Mutating a Minibinder Against a DUF2605 Protein

The binder covers a largely helical surface of a DUF2605 domain-containing protein from Cyanophyceae, where leucines, methionines and aromatic rings lie among charged side chains. All structures and binding effects described here come from computation, not experiment.

Target sequence: MNNSELLKQVLDPLLEDYHYWFDRSQELLESGPLEVISAADQSQLLAQVRDAQAELRAAESLYRLSENEVGIDPKLMAKWHRLLMACADLGLKYRQHRYPAE

Starting binder, 94 residues: DDAKDFLKQLEKIFKKFLAAREKNGKASKKDLLKILKSIKKVIKEFTDDPDVQDVFEALLSFVANDDDEDDIDRAILSFFRFLYIKVRRKLIKQ

Co-folded model of the target and the binder:
Amino acid sequence: MNNSELLKQVLDPLLEDYHYWFDRSQELLESGPLEVISAADQSQLLAQVRDAQAELRAAESLYRLSENEVGIDPKLMAKWHRLLMACADLGLKYRQHRYPAE
Amino acid sequence: DDAKDFLKQLEKIFKKFLAAREKNGKASKKDLLKILKSIKKVIKEFTDDPDVQDVFEALLSFVANDDDEDDIDRAILSFFRFLYIKVRRKLIKQ
Repeated sequence: MNNSELLKQVLDPLLEDYHYWFDRSQELLESGPLEVISAADQSQLLAQVRDAQAELRAAESLYRLSENEVGIDPKLMAKWHRLLMACADLGLKYRQHRYPAE
Repeated sequence: DDAKDFLKQLEKIFKKFLAAREKNGKASKKDLLKILKSIKKVIKEFTDDPDVQDVFEALLSFVANDDDEDDIDRAILSFFRFLYIKVRRKLIKQ
């Protein structure tokens, strides 16, 4: 497997994962006030998610137009992955609040 | 050289994770945490990258506390992919 094919095999599923988490979090953050997060933090996280979704779409367009030759900026990847974990944590806290152990 | 060895170790761990999921249809959360904790030492030896360290610690907490197996699997695979890309880009630049 050449270098470009291996990168695509790893990067494409990762980009799908960012979409998955960001889309789910957007839906949750737009559903109304959440008790597990302050209103200010909720508004900030929603803005970050929306910005990341736009960045992700733009970066994917360039990636595809270059036939997968132009990679994605590592700084953007790090930003998105930190946001992914924040989104995952939000979902966890939401479920734990709604369905507490015992 | 060290980065190439790390990539080989990461690929081996990733294959173990996938094999555990296929063999039984799922690896237990306890087994997943053991796999993740086994690479914590390797990550610390290879990289001081605060993004990698912060994301890894968040992943450990998420896996320890979440009971949604699909979310756990996706978060773990996403982290392995993120780490692979970070390490590979260091190799290409160097």

Each mutant is built from and compared with the incumbent, the best design so far. Mutations always refer to the binder.

1. The sequence containing R74->W and F79->K is predicted to bind far more loosely, and no reliable complex emerges. In binder helix 4, R74 forms a salt bridge with target D17 and lies against target Y20 and W21, while F79 only grazes target H81. Losing the bridge or introducing lysine could be responsible.

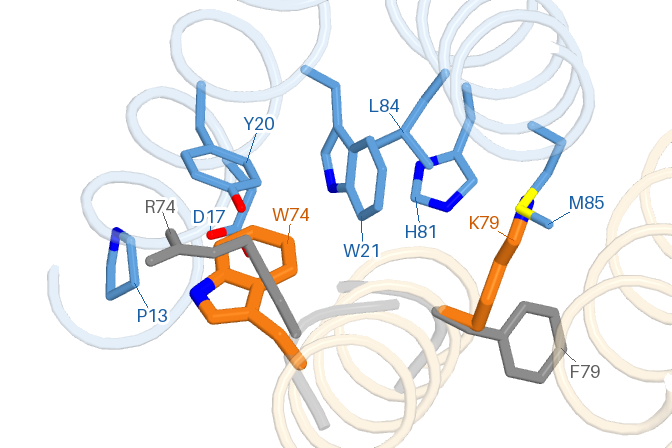
R74->W and F79->K overlaid on the earlier pose near target D17, Y20, W21 and H81, with old side chains gray, new ones orange and target residues blue. Throughout, dashed lines are the polar contacts of just the one model drawn; some don't hold up in repeat predictions, and the text doesn't count them.

2. V55->A, S78->D and I92->R bring a large predicted loss in complex formation, leaving no trustworthy pose. Binder V55 touches target H81 and R82, S78 hydrogen-bonds to target D17, and I92 has no steady partner. The new aspartate plausibly repels D17, although shrinking the valine may also cost packing.

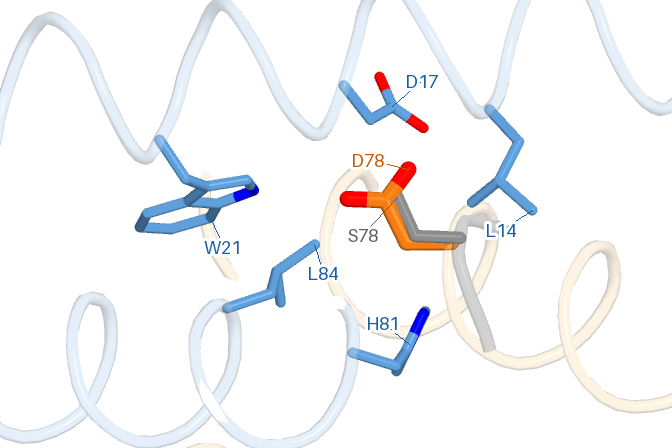
S78->D overlaid on the earlier pose near target L14, D17 and W21.

3. The binder with A58->E, R81->N and F82->M is a far weaker predicted hit, and its placement is uncertain. In the incumbent, A58 meets target M85, F82 meets target A78 and H81, and R81 spans target V10, P13 and L14 while pairing with D17. Asparagine lacks arginine's reach and charge, but any of the three mutations may contribute.

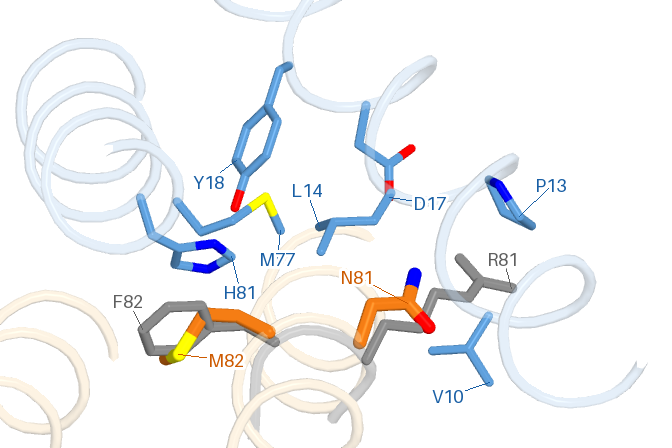
R81->N and F82->M overlaid on the earlier pose near target V10, L14, D17 and H81.

4. For the L83->A, R89->I mutant, predicted affinity rises, and it becomes the incumbent. Binder position 89, in helix 4, gives up a hydrogen bond to the backbone of target I72 but stays against target P74, whose nonpolar ring may suit isoleucine. Nearby binder residues gain contacts with target L7, L14 and P74, while helix 3 loses several with target R82. Binder position 83 has no steady contact either way, though an indirect effect remains possible.

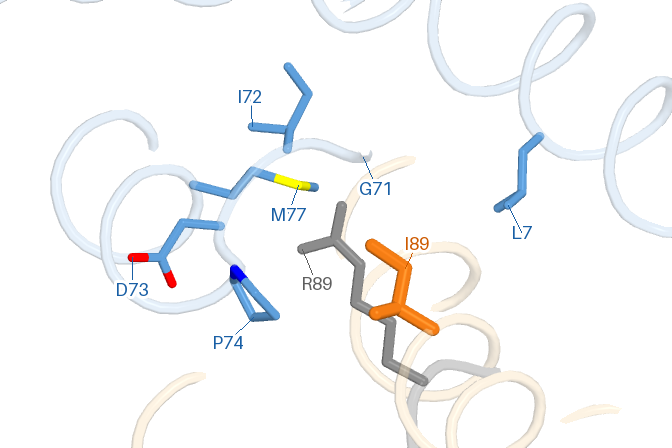
R89->I beside target L7, I72 and P74.

5. The sequence containing D66->N binds with about the same computed tightness, so the incumbent stays. This binder loop residue still rests on target L92 but loses its salt bridge to target R95. That bridge appears dispensable, perhaps because binder D71 also pairs with R95.

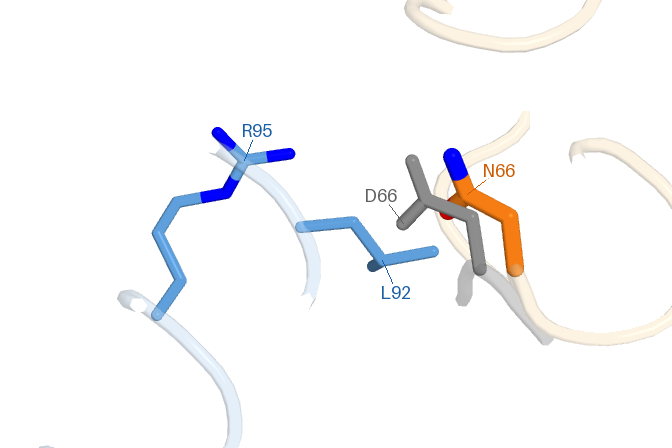
D66->N beside target L92 and R95.

6. S78->A and K93->N yield a predicted gain in binding, and both are carried forward. Binder A78 still touches target D17, without serine's hydrogen bond, and position 93 loses a marginal contact with target P74. Binder D68 and D71 gain packing against target R95 and W21, respectively. Alanine's preference for helices may outweigh the lost bond, but neither mutation is tested alone.

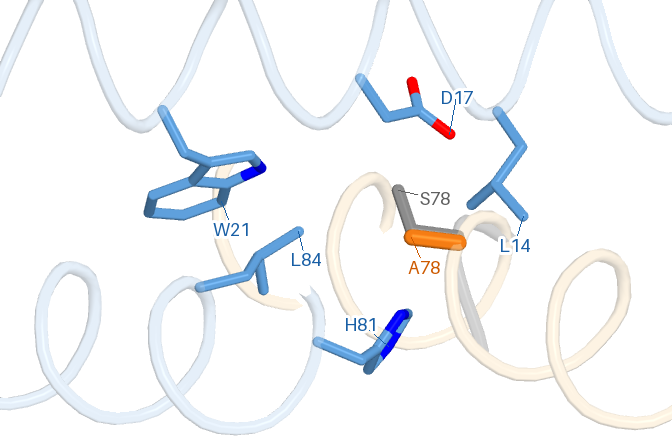
S78->A among target L14, D17, W21 and H81.

7. The binder with N65->S and R81->Y is a much weaker hit in the prediction, with no dependable pose. Binder N65 makes a backbone hydrogen bond with target Q96, and R81 combines nonpolar contacts with a salt bridge to target D17. Tyrosine cannot supply that charge. As in mutant 3, the result suggests that the arginine matters without isolating it.

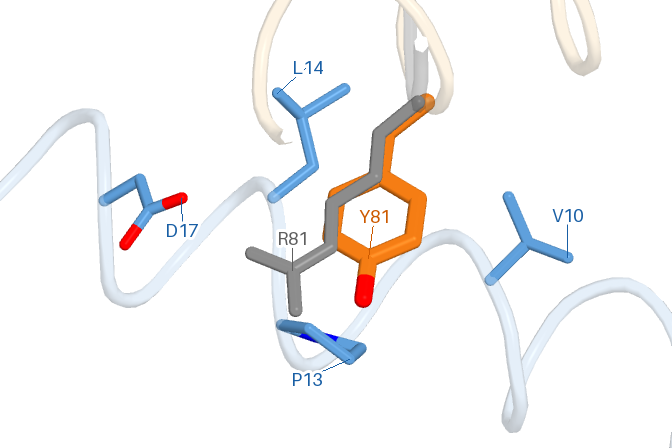
R81->Y beside target V10, P13, L14 and D17.

8. For the L32->S, V55->I, Y84->I mutant, modelled affinity rises, and all three mutations enter the incumbent. In binder helix 3, I55 reaches target R82 as well as H81, while in helix 4, position 84 shifts from target L6 to V10. Binder position 32, in helix 2, makes no steady contact. Either isoleucine may improve the fit, but their contributions cannot be separated.

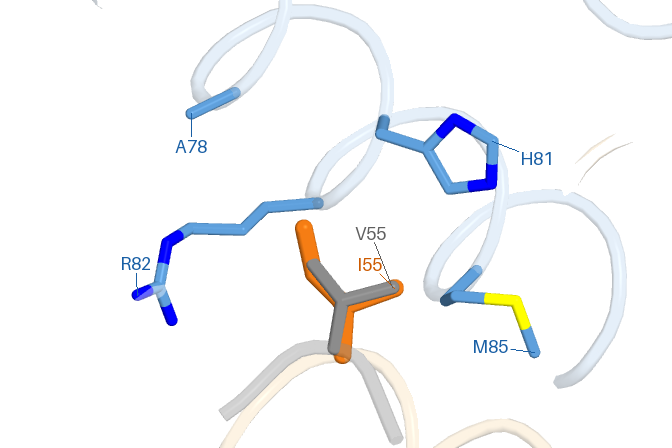
V55->I beside target A78, H81, R82 and M85.

9. The sequence containing A58->S, D66->N and D71->E is expected to bind about as tightly as the incumbent and is not retained. Binder S58 still meets target M85, and N66 replaces a salt bridge to target R95 with a hydrogen bond. Binder E71 keeps the contact with target W21 and both bridges, to R24 and R95, suggesting that either acid serves here.

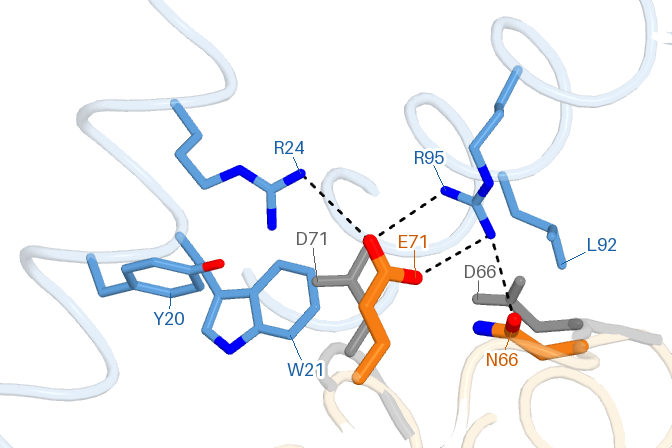
D71->E and D66->N near target W21, R24, L92 and R95.

10. I55->W and F82->D cause a large computed loss in binding, and the complex cannot be placed reliably. Binder F82 sits among target L14, M77, A78 and H81, where burying a carboxylate is probably costly. Tryptophan may also crowd the space that binder I55 occupies against target H81 and R82.

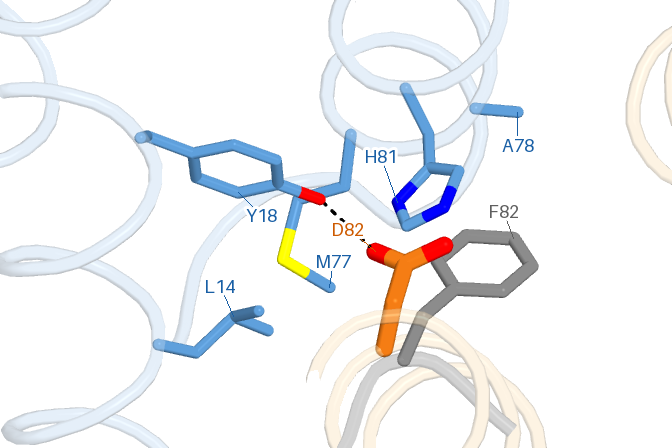
F82->D among target L14, M77, A78 and H81.

11. The binder with I85->V is a stronger predicted hit and becomes the incumbent. This helix 4 residue keeps its contacts with target L7, V10, L11 and M77 and adds L14. Binder R74 also gains a hydrogen bond to target Y20, and binder R88 meets target L7. Here a single mutation earns the credit, perhaps because the smaller side chain lets the helix settle closer.

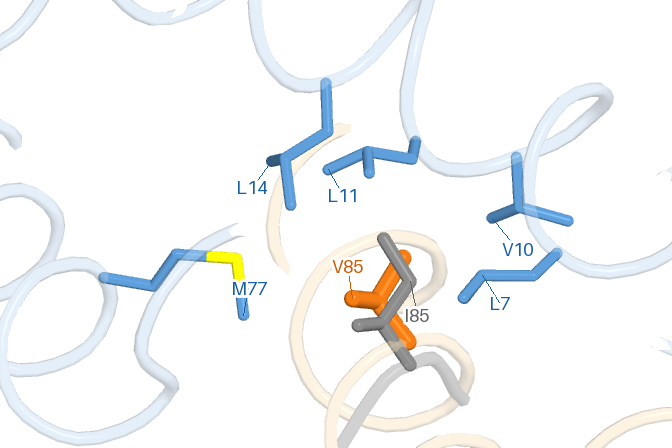
I85->V among target L7, V10, L11, L14 and M77.

12. For the I55->Y, D71->F mutant, predicted affinity falls sharply, with no convincing pose. Phenylalanine cannot reproduce the salt bridges from binder D71 to target R24 and R95. Tyrosine, like tryptophan earlier, may be too bulky beside target H81 and R82.

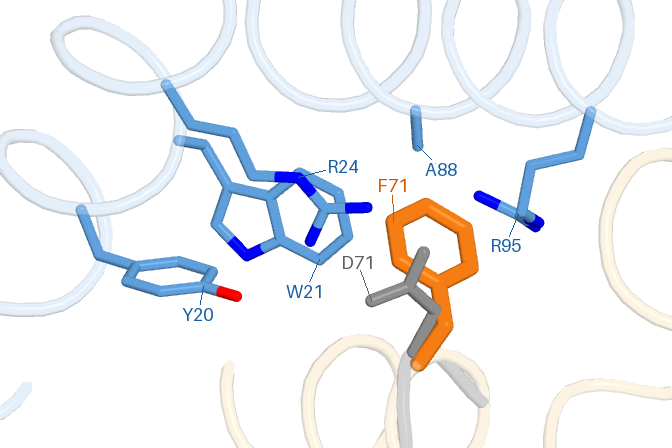
D71->F overlaid on the earlier pose near target W21, R24 and R95.

13. The sequence containing L59->V and F62->L binds with essentially unchanged predicted tightness and is set aside. Both helix 3 positions still touch target M85, and binder L62 also keeps target A88 and L92. This patch seems to tolerate smaller hydrophobic side chains.

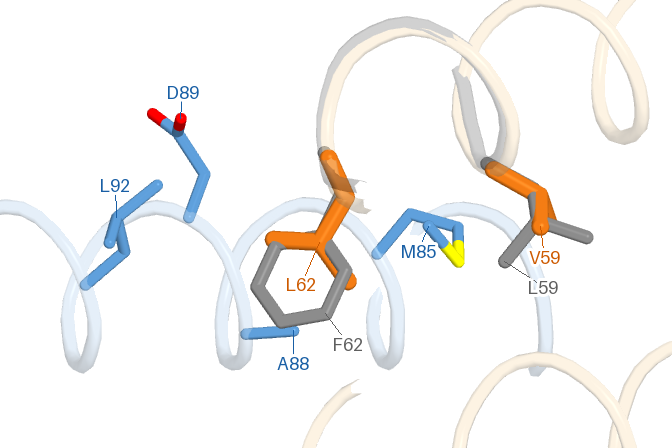
F62->L and L59->V beside target M85, A88 and L92.

14. D67->M and R74->W produce a large loss in modelled binding. Binder loop position 67 has no steady contact before or after. Binder W74 keeps target W21 but trades Y20 and its hydrogen bond for target L84 and A88, while binder D68 loses its salt bridge to target R95. Both mutants carrying W74 fare badly, which suggests that a large ring cannot replace arginine's polar interactions.

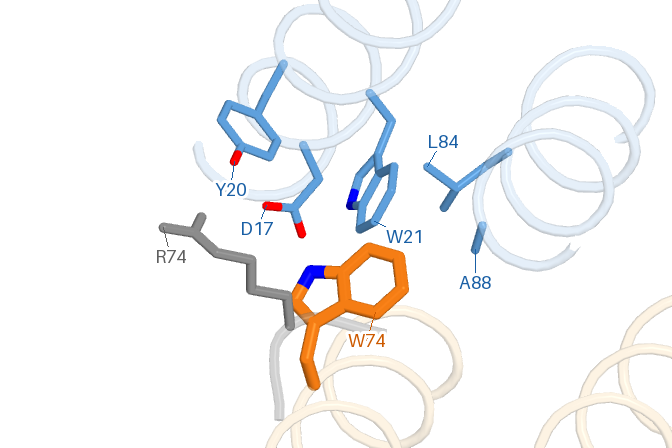
R74->W near target Y20, W21, L84 and A88.

15. The binder with I92->R is predicted to be a comparable hit, and the incumbent stands. Near the end of helix 4, it exchanges a contact with target N3 for a glancing one with target L7. This tolerance suggests that the other mutations caused the loss in mutant 2.

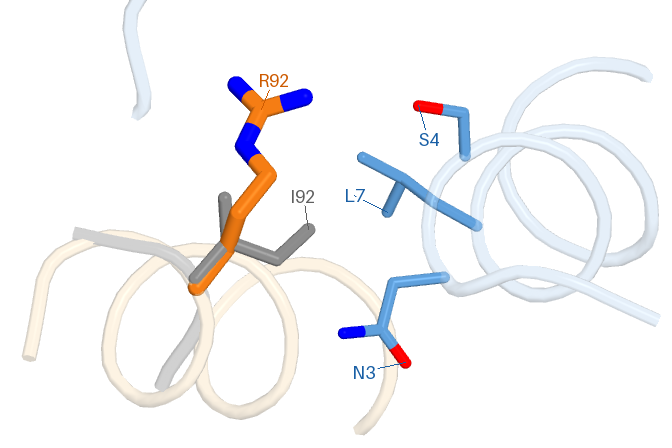
I92->R near target N3, S4 and L7.

16. For the A58->L, N65->M, D71->A mutant, computed affinity falls steeply. Binder position 58 leaves target M85 and merely brushes target L84 and A88, while position 65 loses its bond to target Q96 and skims target L28. Binder A71 loses target W21 and both salt bridges. The changed partners suggest that the binder has shifted, perhaps through crowding, lost charge pairing or both.

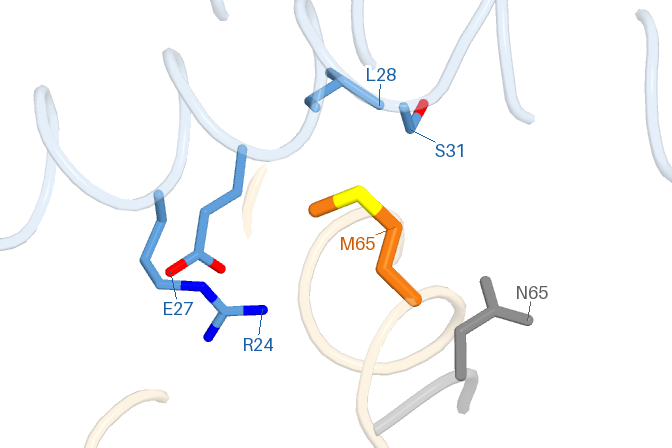
N65->M near target R24, E27, L28 and S31, with the old binder overlaid on the new pose.

The best design overall is mutant 11, which carries L32->S, V55->I, S78->A, L83->A, Y84->I, I85->V, R89->I and K93->N. It is predicted to bind far better than the starting design, and its interface is modelled with confidence.

Final sequence: DDAKDFLKQLEKIFKKFLAAREKNGKASKKDSLKILKSIKKVIKEFTDDPDVQDIFEALLSFVANDDDEDDIDRAILAFFRFAIVKVRIKLINQ

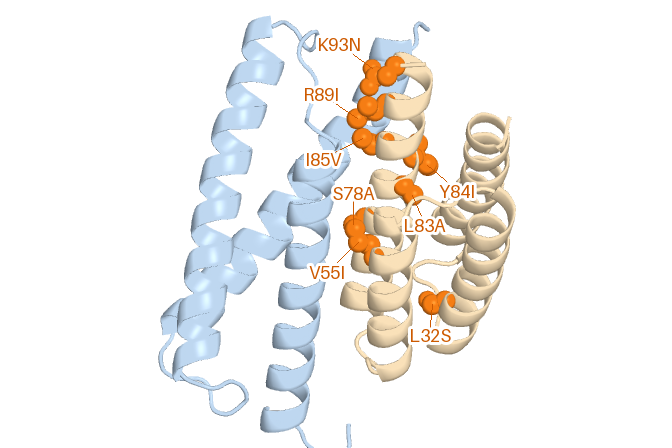
The final complex, with the target pale blue, the binder pale orange and side chains that differ from the start as orange spheres.

The predictions favor a binder that lays helices 3 and 4 across the target's hydrophobic surface. In helix 4, they favor F82 against target L14, M77 and H81, and compact aliphatic residues at positions 84, 85 and 89, with the clearest evidence for V85. In helix 3, isoleucine fits position 55, a small residue suits 58, and hydrophobic residues at 59 and 62 cover target M85.

Around this core, the favored designs keep an acid at binder position 71 for target R24 and R95, arginine at 74 for target Y20 and W21, and alanine at 78 and arginine at 81 beside target D17. Binder positions 66 and 92 are more forgiving. The predictions disfavor acids at 78 or 82, large aromatics at 55 or 74, and loss of charge at 71 or 81, although each of these warnings rests on mutants with more than one mutation.